Researcher: The surface this binder covers is a patchwork of loops and helices on an Immunity protein 35 domain-containing protein from Pseudomonadota, or possibly one domain of it.

The target sequence is: MNVIDLWQAEQVAADYLANLGREIGMPLQLVKRRDLPYGWLFFYNSQAYLQNGEVGAMLAGNAPFVVDAIDGSLHILGTASPVDVYLREYETKRGYSKE

The starting minibinder, 74 residues long, is: MKFKSPEDAAEAVLREPKKRMPDVTFEGLDPERELFLEFLERKLLEEAKTDEERKRAFEEMVRKLYENYLKLKQ

Folding the sequences together gives this model.
């Protein structure tokens, strides 16, 4: 039973990026969304990089994050491995992978 | 440790990337995330006129990337 839908998840993601962008002093923008059975995975980078090609605004450590549809929570993954590694770890932690 | 020049920052990051950014990989393709070192080098160097300009542009980019990384970790 899902607590939130896609439109609400996109708002959660936008609010997270707006806060983070204020903290680091640069506007942030979503790059891509991957749909999951239990939510959505969001990727982002700086707006200056994505829109204007300002390579000096490119980010490292800009971990993708999951917005879980089941409870509405946001979970930051990582950038030290391919994203699927983090997704499998998340699914194991939540009990999604064996069901 | 702070660096006095883009050259010093770039060398430190490139020599020991896992020491400086232990939670970031620069290897492997992630389609949802651009391969940044290969793409950065290609995009920055296409307009450079000399090898020194290419090296300087790349070092400045590595420095800025590291500074942006540090902002995200605060």
């Amino acid at each position: 039973m899902n607590v939130i839908d896609l439109w609400q998840a996109e708002q959660v993601a936008a609010d997270y990026l707006a806060n983070l962008g204020r903290e680091i002093g640069m506007p942030l923008q979503l790059v891509k969304r991957r749909d999951l059975p239990y939510g959505w995975l969001f990727f982002y980078n700086s707006q200056a990089y994505l829109q204007n090609g300002e390579v000096g605004a490119m980010l490292a450590g800009n971990a993708p994050f999951v917005v879980d549809a089941i409870d509405g929570s946001l979970h930051i993954l990582g950038t030290a491995s391919p994203v699927d590694v983090y997704l499998r770890e998340y699914e194991t932690k939540r009990g999604y992978s064996k069901e | 440790m702070k660096f006095k020049s883009p050259e010093d920052a770039a060398e430190a990051v490139l020599r020991e990337p896992k020491k400086r950014m232990p939670d970031v990989t620069f290897e492997g393709l992630d389609p949802e995330r651009e391969l940044f070192l290969e793409f950065l080098e290609r995009k920055l160097l296409e307009e450079a006129k000399t090898d020194e300009e290419r090296k300087r542009a790349f070092e400045e980019m590595v420095r800025k990337l590291y500074e942006n990384y540090l902002k995200l970790k605060q």

How do they fit together?

Modeller: The binder's second and third helices lie against a largely nonpolar stretch of the target, V55 to G61, while a binder loop makes backbone hydrogen bonds with target T79 and A80. All structures here, and all verdicts on whether binding rises, falls or holds, are computed rather than measured.

Researcher: Take that design as the baseline. In R33S/F36D/N68Q, the original R33 rests on target T79 and F36 on target M58, while N68 touches target L59 and hydrogen-bonds to the backbone of G56 and M58. What happens?

Modeller: The calculation strongly disfavors this mutant and cannot place it reliably. A charged aspartate beside methionine is probably costly, and glutamine may be too long for those hydrogen bonds, but the effects cannot be separated.

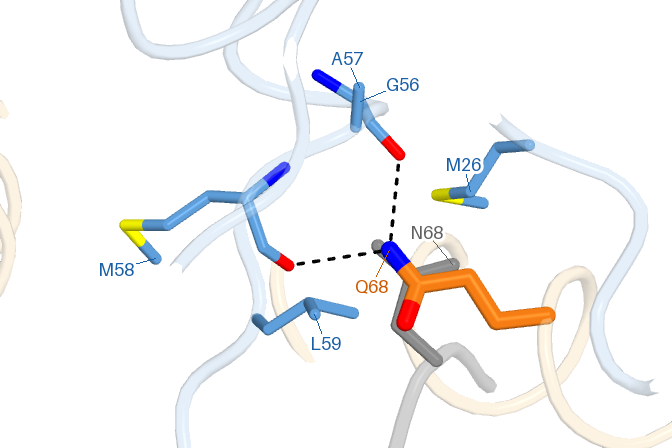
Binder N68Q near target G56, M58 and L59, with the old side chain gray, the new one orange and target residues blue. Each close-up shows one of several predicted models, with close polar atoms joined by dashes; the text goes by what most predictions agree on, which may be fewer bonds.

Researcher: What about D30N/R33M/K71L? D30 grazes target F43 and V83, R33 meets target T79, and K71 lies against target I24.

Modeller: It is much less likely to bind, by the model. No dependable arrangement emerges, so contacts cannot tell us which of the three lost charges matters, if any.

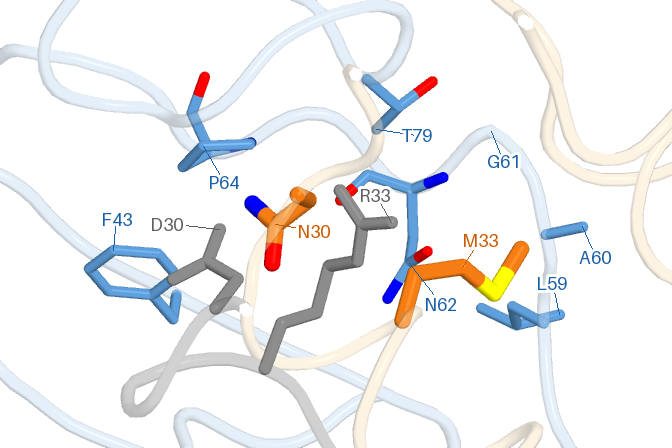
Binder D30N/R33M laid onto the baseline pose, near target F43, N62 and T79.

Researcher: And L65I alone? That third-helix leucine sits against target M58, L59 and A60.

Modeller: The calculation disfavors it, and its placement is uncertain. Isoleucine is just as nonpolar but branches closer to the backbone, which may fit poorly in these surroundings.

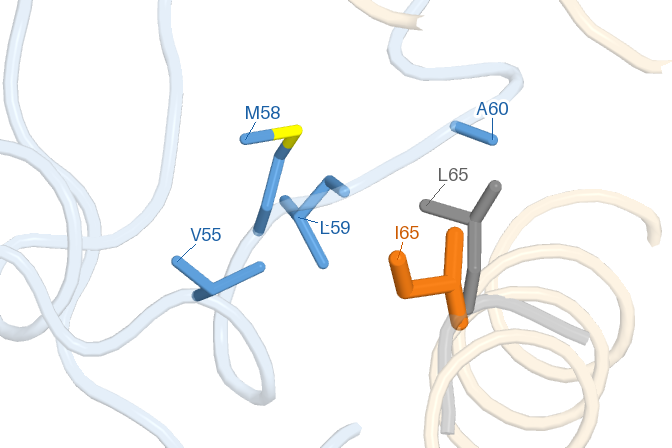
Binder L65I beside target M58, L59 and A60.

Researcher: In E32D/R33E/E46K, the binder's E32 starts against target K32 and F43, with a salt bridge to target R34. R33 touches target T79, and E46 has no lasting partner. How does it compare?

Modeller: The calculation finds little difference, so the baseline stays. None of the new side chains holds a contact, but the binder shifts: T25 hydrogen-bonds to the backbone of target A80, E27 reaches target P82, and D30 settles on target F43. These gains may offset the lost salt bridge.

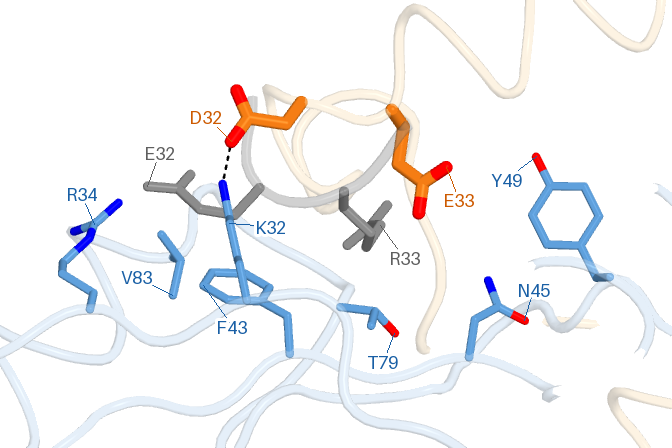
Binder E32D/R33E with target K32, R34, F43 and T79.

Researcher: E32Q/L40Y/N68D alters that same glutamate, along with L40, which touches target M58, and N68, which bonds to the target backbone. What is predicted?

Modeller: Binding becomes far less likely in the model, with no trustworthy pose. Aspartate lacks asparagine's hydrogen-bond donor, and tyrosine could crowd target M58, though neither mutation is seen alone.

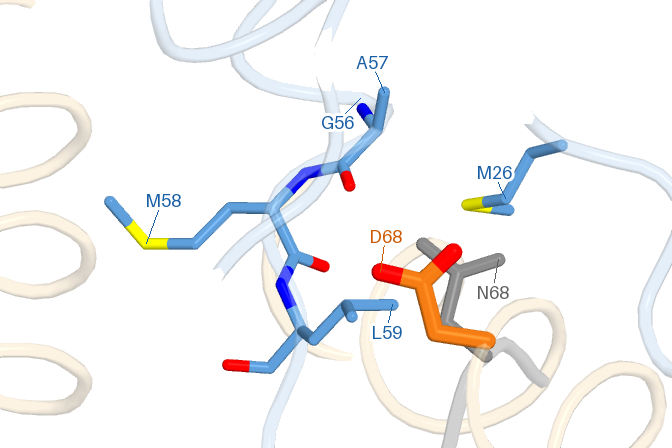
Binder N68D superimposed on the baseline pose, beside target G56, M58 and L59.

Researcher: How does M61I fare? The methionine, on the third helix, leans on target V55.

Modeller: It is strongly favored by the calculation and becomes the baseline. I61 only brushes target V55 and M58, but the binder repositions. M21 meets target A60, E27 meets target P82, and T25 bonds to the backbone of target A80, while E32 leaves target K32. The shorter, stiffer side chain probably helps by changing how the whole binder sits.

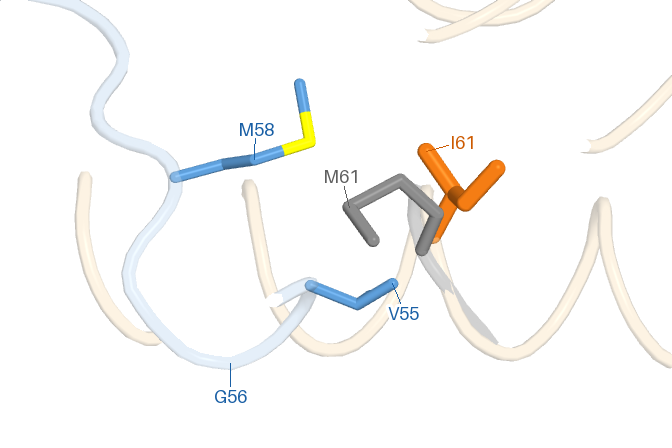
Binder M61I next to target V55, G56 and M58.

Researcher: With I61 carried forward, F39 on the second helix covers target V55 and M58. What does F39A do?

Modeller: By the model, this mutant is far less likely to bind. A39 keeps no contact, and the contacts just gained by M21, T25 and E27 disappear. In this background, the ring seems to support the seating of the binder.

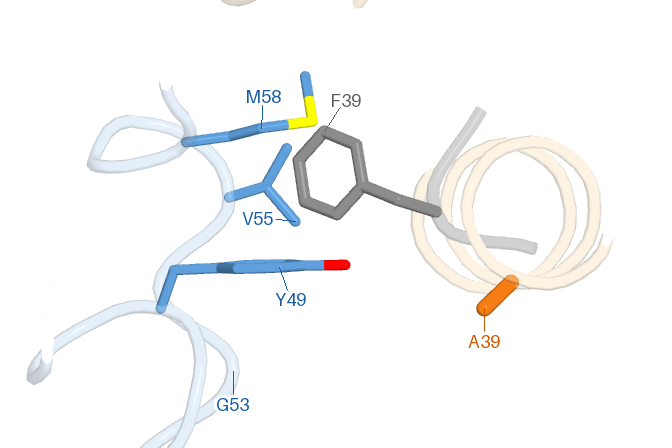
Binder F39A with target Y49, V55 and M58.

Researcher: And L65I on this baseline, where the leucine still spans target M58, L59 and A60?

Modeller: The calculation disfavors it heavily. I65 retains only target M58, and the binder moves, losing T25's bond to target A80, E27's contact with target P82 and P31's with target K32. Leucine's longer reach appears to matter in this setting.

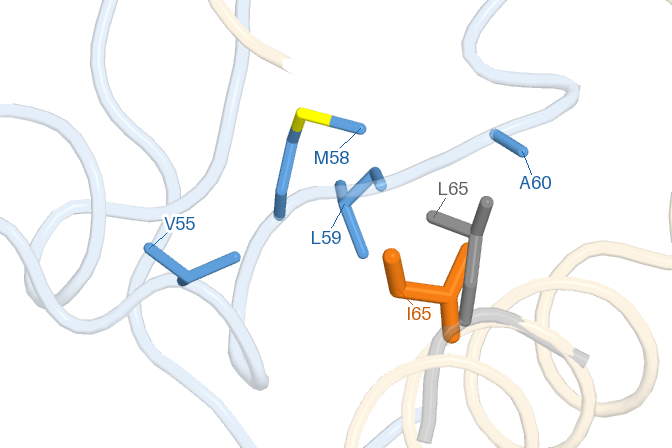
Binder L65I among target V55, M58, L59 and A60.

Researcher: E27M/D30I/L65A replaces that leucine too, plus E27, which lies on target P82, and D30, which skims target F43 and V83. What follows?

Modeller: A steep fall in the modelled likelihood of binding, with no reliable placement. Alanine may leave a hollow over target M58 to A60, but the other mutations could contribute.

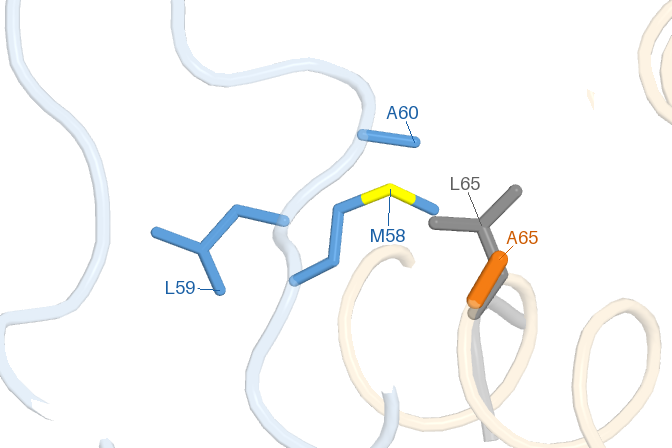
Binder L65A facing target M58, L59 and A60.

Researcher: In the current baseline, E32 rests on target N45 and hydrogen-bonds to both it and target N62. What about E32Y?

Modeller: That is disfavored by the calculation. The tyrosine lies against target V31, F43 and Y44 and bonds to the Y44 backbone. Those contacts do not explain the decline by themselves; perhaps the bulky ring suits this spot less well than a flexible polar chain.

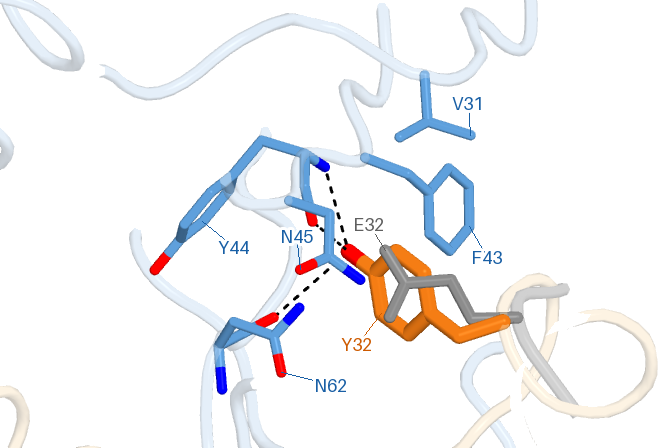
Binder E32Y with target V31, F43, Y44, N45 and N62.

Researcher: Consider G28S/Y69I/K71V. G28 lightly touches target T79, S81 and P82, Y69 sits on target A60, and K71 on target I24.

Modeller: The model makes it much less likely to bind and gives no convincing pose. Serine may not fit where glycine approaches the target, and two beta-branched residues could weaken the third helix. Either remains a guess.

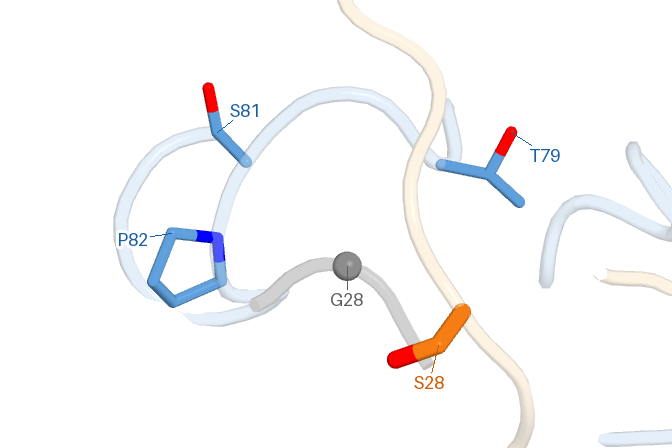
Binder G28S overlaid on the baseline pose, near target T79, S81 and P82.

Researcher: What of T25P/E27N/F39A? T25 pairs its backbone with target T79 and both touches and bonds to target A80. E27 contacts target P82, and F39 target V55 and M58.

Modeller: It is strongly disfavored, and the calculation leaves its position unresolved. F39A alone is already costly on this baseline. Proline also lacks a backbone amide hydrogen, which could disturb the pairing with target T79.

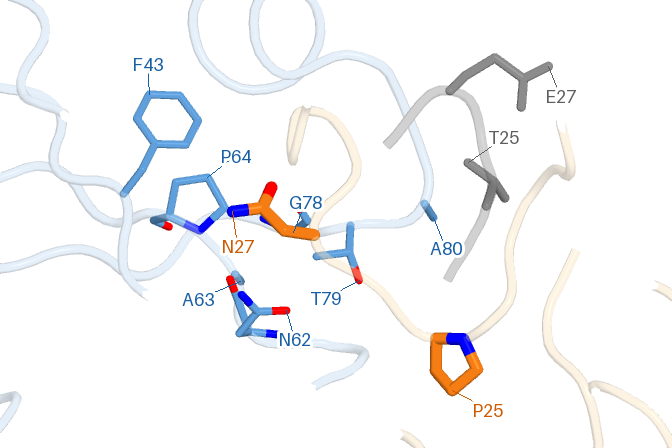
Binder T25P/E27N laid onto the baseline pose, near target G78, T79 and A80.

Researcher: P17L/F39A/L65I changes a first-helix proline with no stable target contact, the ring on target V55 and M58, and the leucine on target M58 to A60. How does that come out?

Modeller: The calculation favors it, and all three mutations join I61 in the baseline. L17 grazes target M58, A39 touches target V55, and I65 rests on target M58. The binder loop trades contacts: T25 gains a bond to the target T79 backbone and touches target S81, and F26 reaches target A60. Meanwhile D23 loses its bond to target T79, T25 its bond to target A80, and V24 leaves target A60.

F39A and L65I are each strongly disfavored alone on the preceding baseline, so context matters. Replacing proline may let the helices repack around them, but without P17L alone, or the other two as a pair, the credit belongs to the combination.

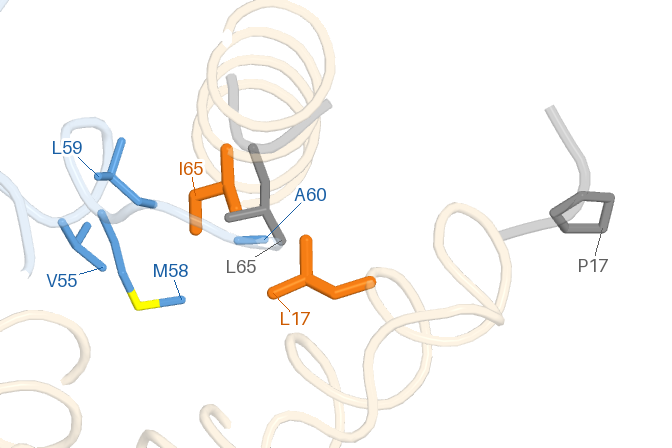
Binder P17L/L65I with target V55, M58, L59 and A60.

Researcher: From there, what about D23N/E27Y/L29M? D23 just brushes target T79 and A80, E27 lies on target P82, and L29 on target M58.

Modeller: It is about as likely to bind, by the model, and is not kept. N23 stays marginal, Y27 covers target S81 and P82, and M29 only skims target M58. V24 and Y69 gain target G61, while T25 loses target S81. The exchanges seem to cancel.

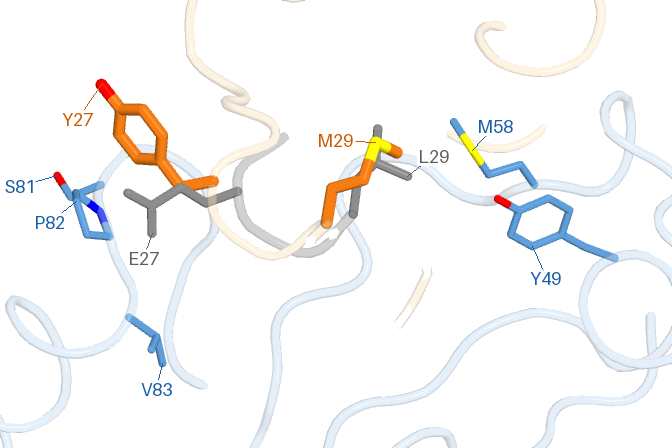
Binder E27Y/L29M near target M58, S81 and P82.

Researcher: E32 now lies against target V31, N45, Y49 and L50, with a hydrogen bond to N45. What does reversing its charge with E32K do?

Modeller: The calculation is essentially indifferent, so E32 stays. The lysine keeps target V31 and L50, and backbone hydrogen bonds link D23 with target T79 and F36 with target Y49. The flexible carbon stem shared by glutamate and lysine may count for more here than charge.

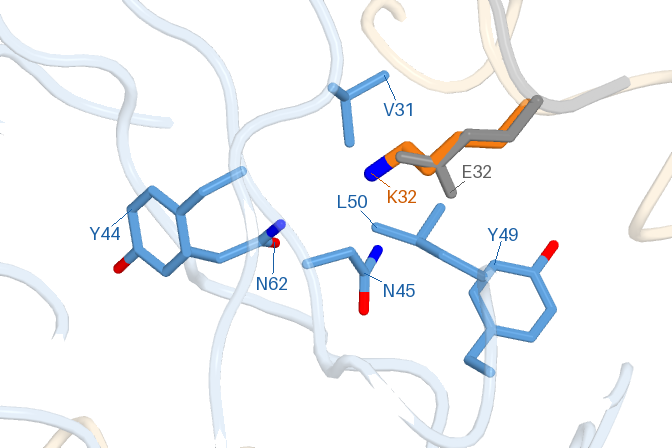
Binder E32K beside target V31, N45, Y49 and L50.

Researcher: And L40I, where the leucine now touches target V55?

Modeller: Predicted binding is about level, leaving the baseline unchanged. I40 makes lighter contact with target V55, and D23 regains its backbone bond to target T79. This position apparently tolerates a modest change of nonpolar shape.

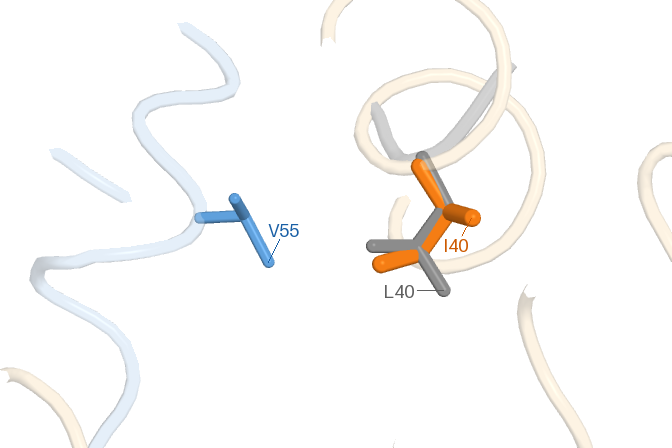
Binder L40I next to target V55.

Researcher: In F26I/L35W/R42N, F26 starts on target A60, L35 on target Y49 and L50, and R42 bonds to the backbone of target G53. What is the verdict?

Modeller: This mutant is sharply disfavored by the calculation. I26 and N42 lose hold of the target, W35 keeps only target L50, and E32 no longer rests on target N45, although F36 gains a backbone bond to target Y49. The shorter residues probably cannot reach and tryptophan may be too bulky, but their shares are unknown.

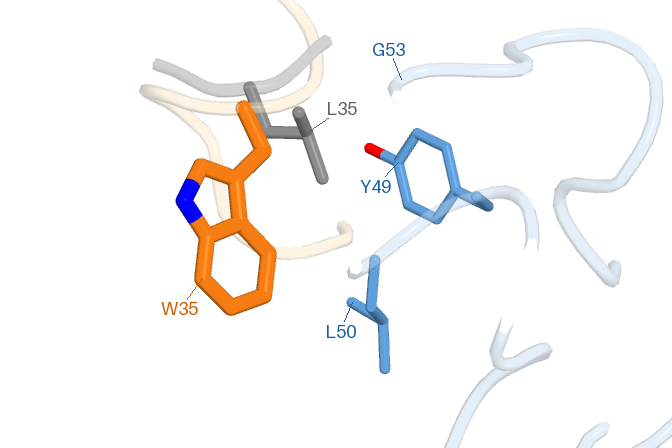
Binder L35W with target Y49, L50 and G53.

Researcher: Which design ranks highest overall?

Modeller: The one carrying P17L/F39A/M61I/L65I. By the model it is far more likely to bind than the start, and its interface is predicted with confidence.

Its sequence is: MKFKSPEDAAEAVLRELKKRMPDVTFEGLDPERELFLEALERKLLEEAKTDEERKRAFEEIVRKIYENYLKLKQ

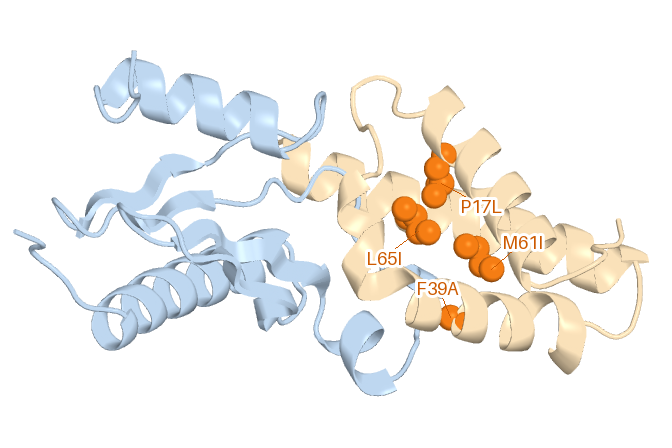
The whole final complex, with the target pale blue, the binder pale orange and the side chains of P17L/F39A/M61I/L65I as orange spheres.

Researcher: So what does this target want from a binder?

Modeller: The predictions favor nonpolar cover over target V55 and M58, supplied by binder L29, F36, A39, L40, I61 and I65. Around that center, M21, F26 and Y69 meet target A60, L35 meets target Y49 and L50, and K71 and L72 cover target I24, with L72 also reaching target L20 and L59.

The favored hydrogen bonds go mostly to the target backbone: from T25 to target T79, from the long R42 side chain to target G53, and from the N68 amide to target G56 and M58. Binder position 32 accepts a flexible chain of either charge, whereas tyrosine is disfavored on an earlier baseline.

Mutants with several changes suggest avoiding aspartate at binder positions 36 and 68, proline at 25, alanine at 65, and shorter residues at 26 and 42, though none of these is isolated. Positions 17, 39, 61 and 65 are best chosen together, since a side chain that the calculation disfavors alone can belong to the combination it favors most.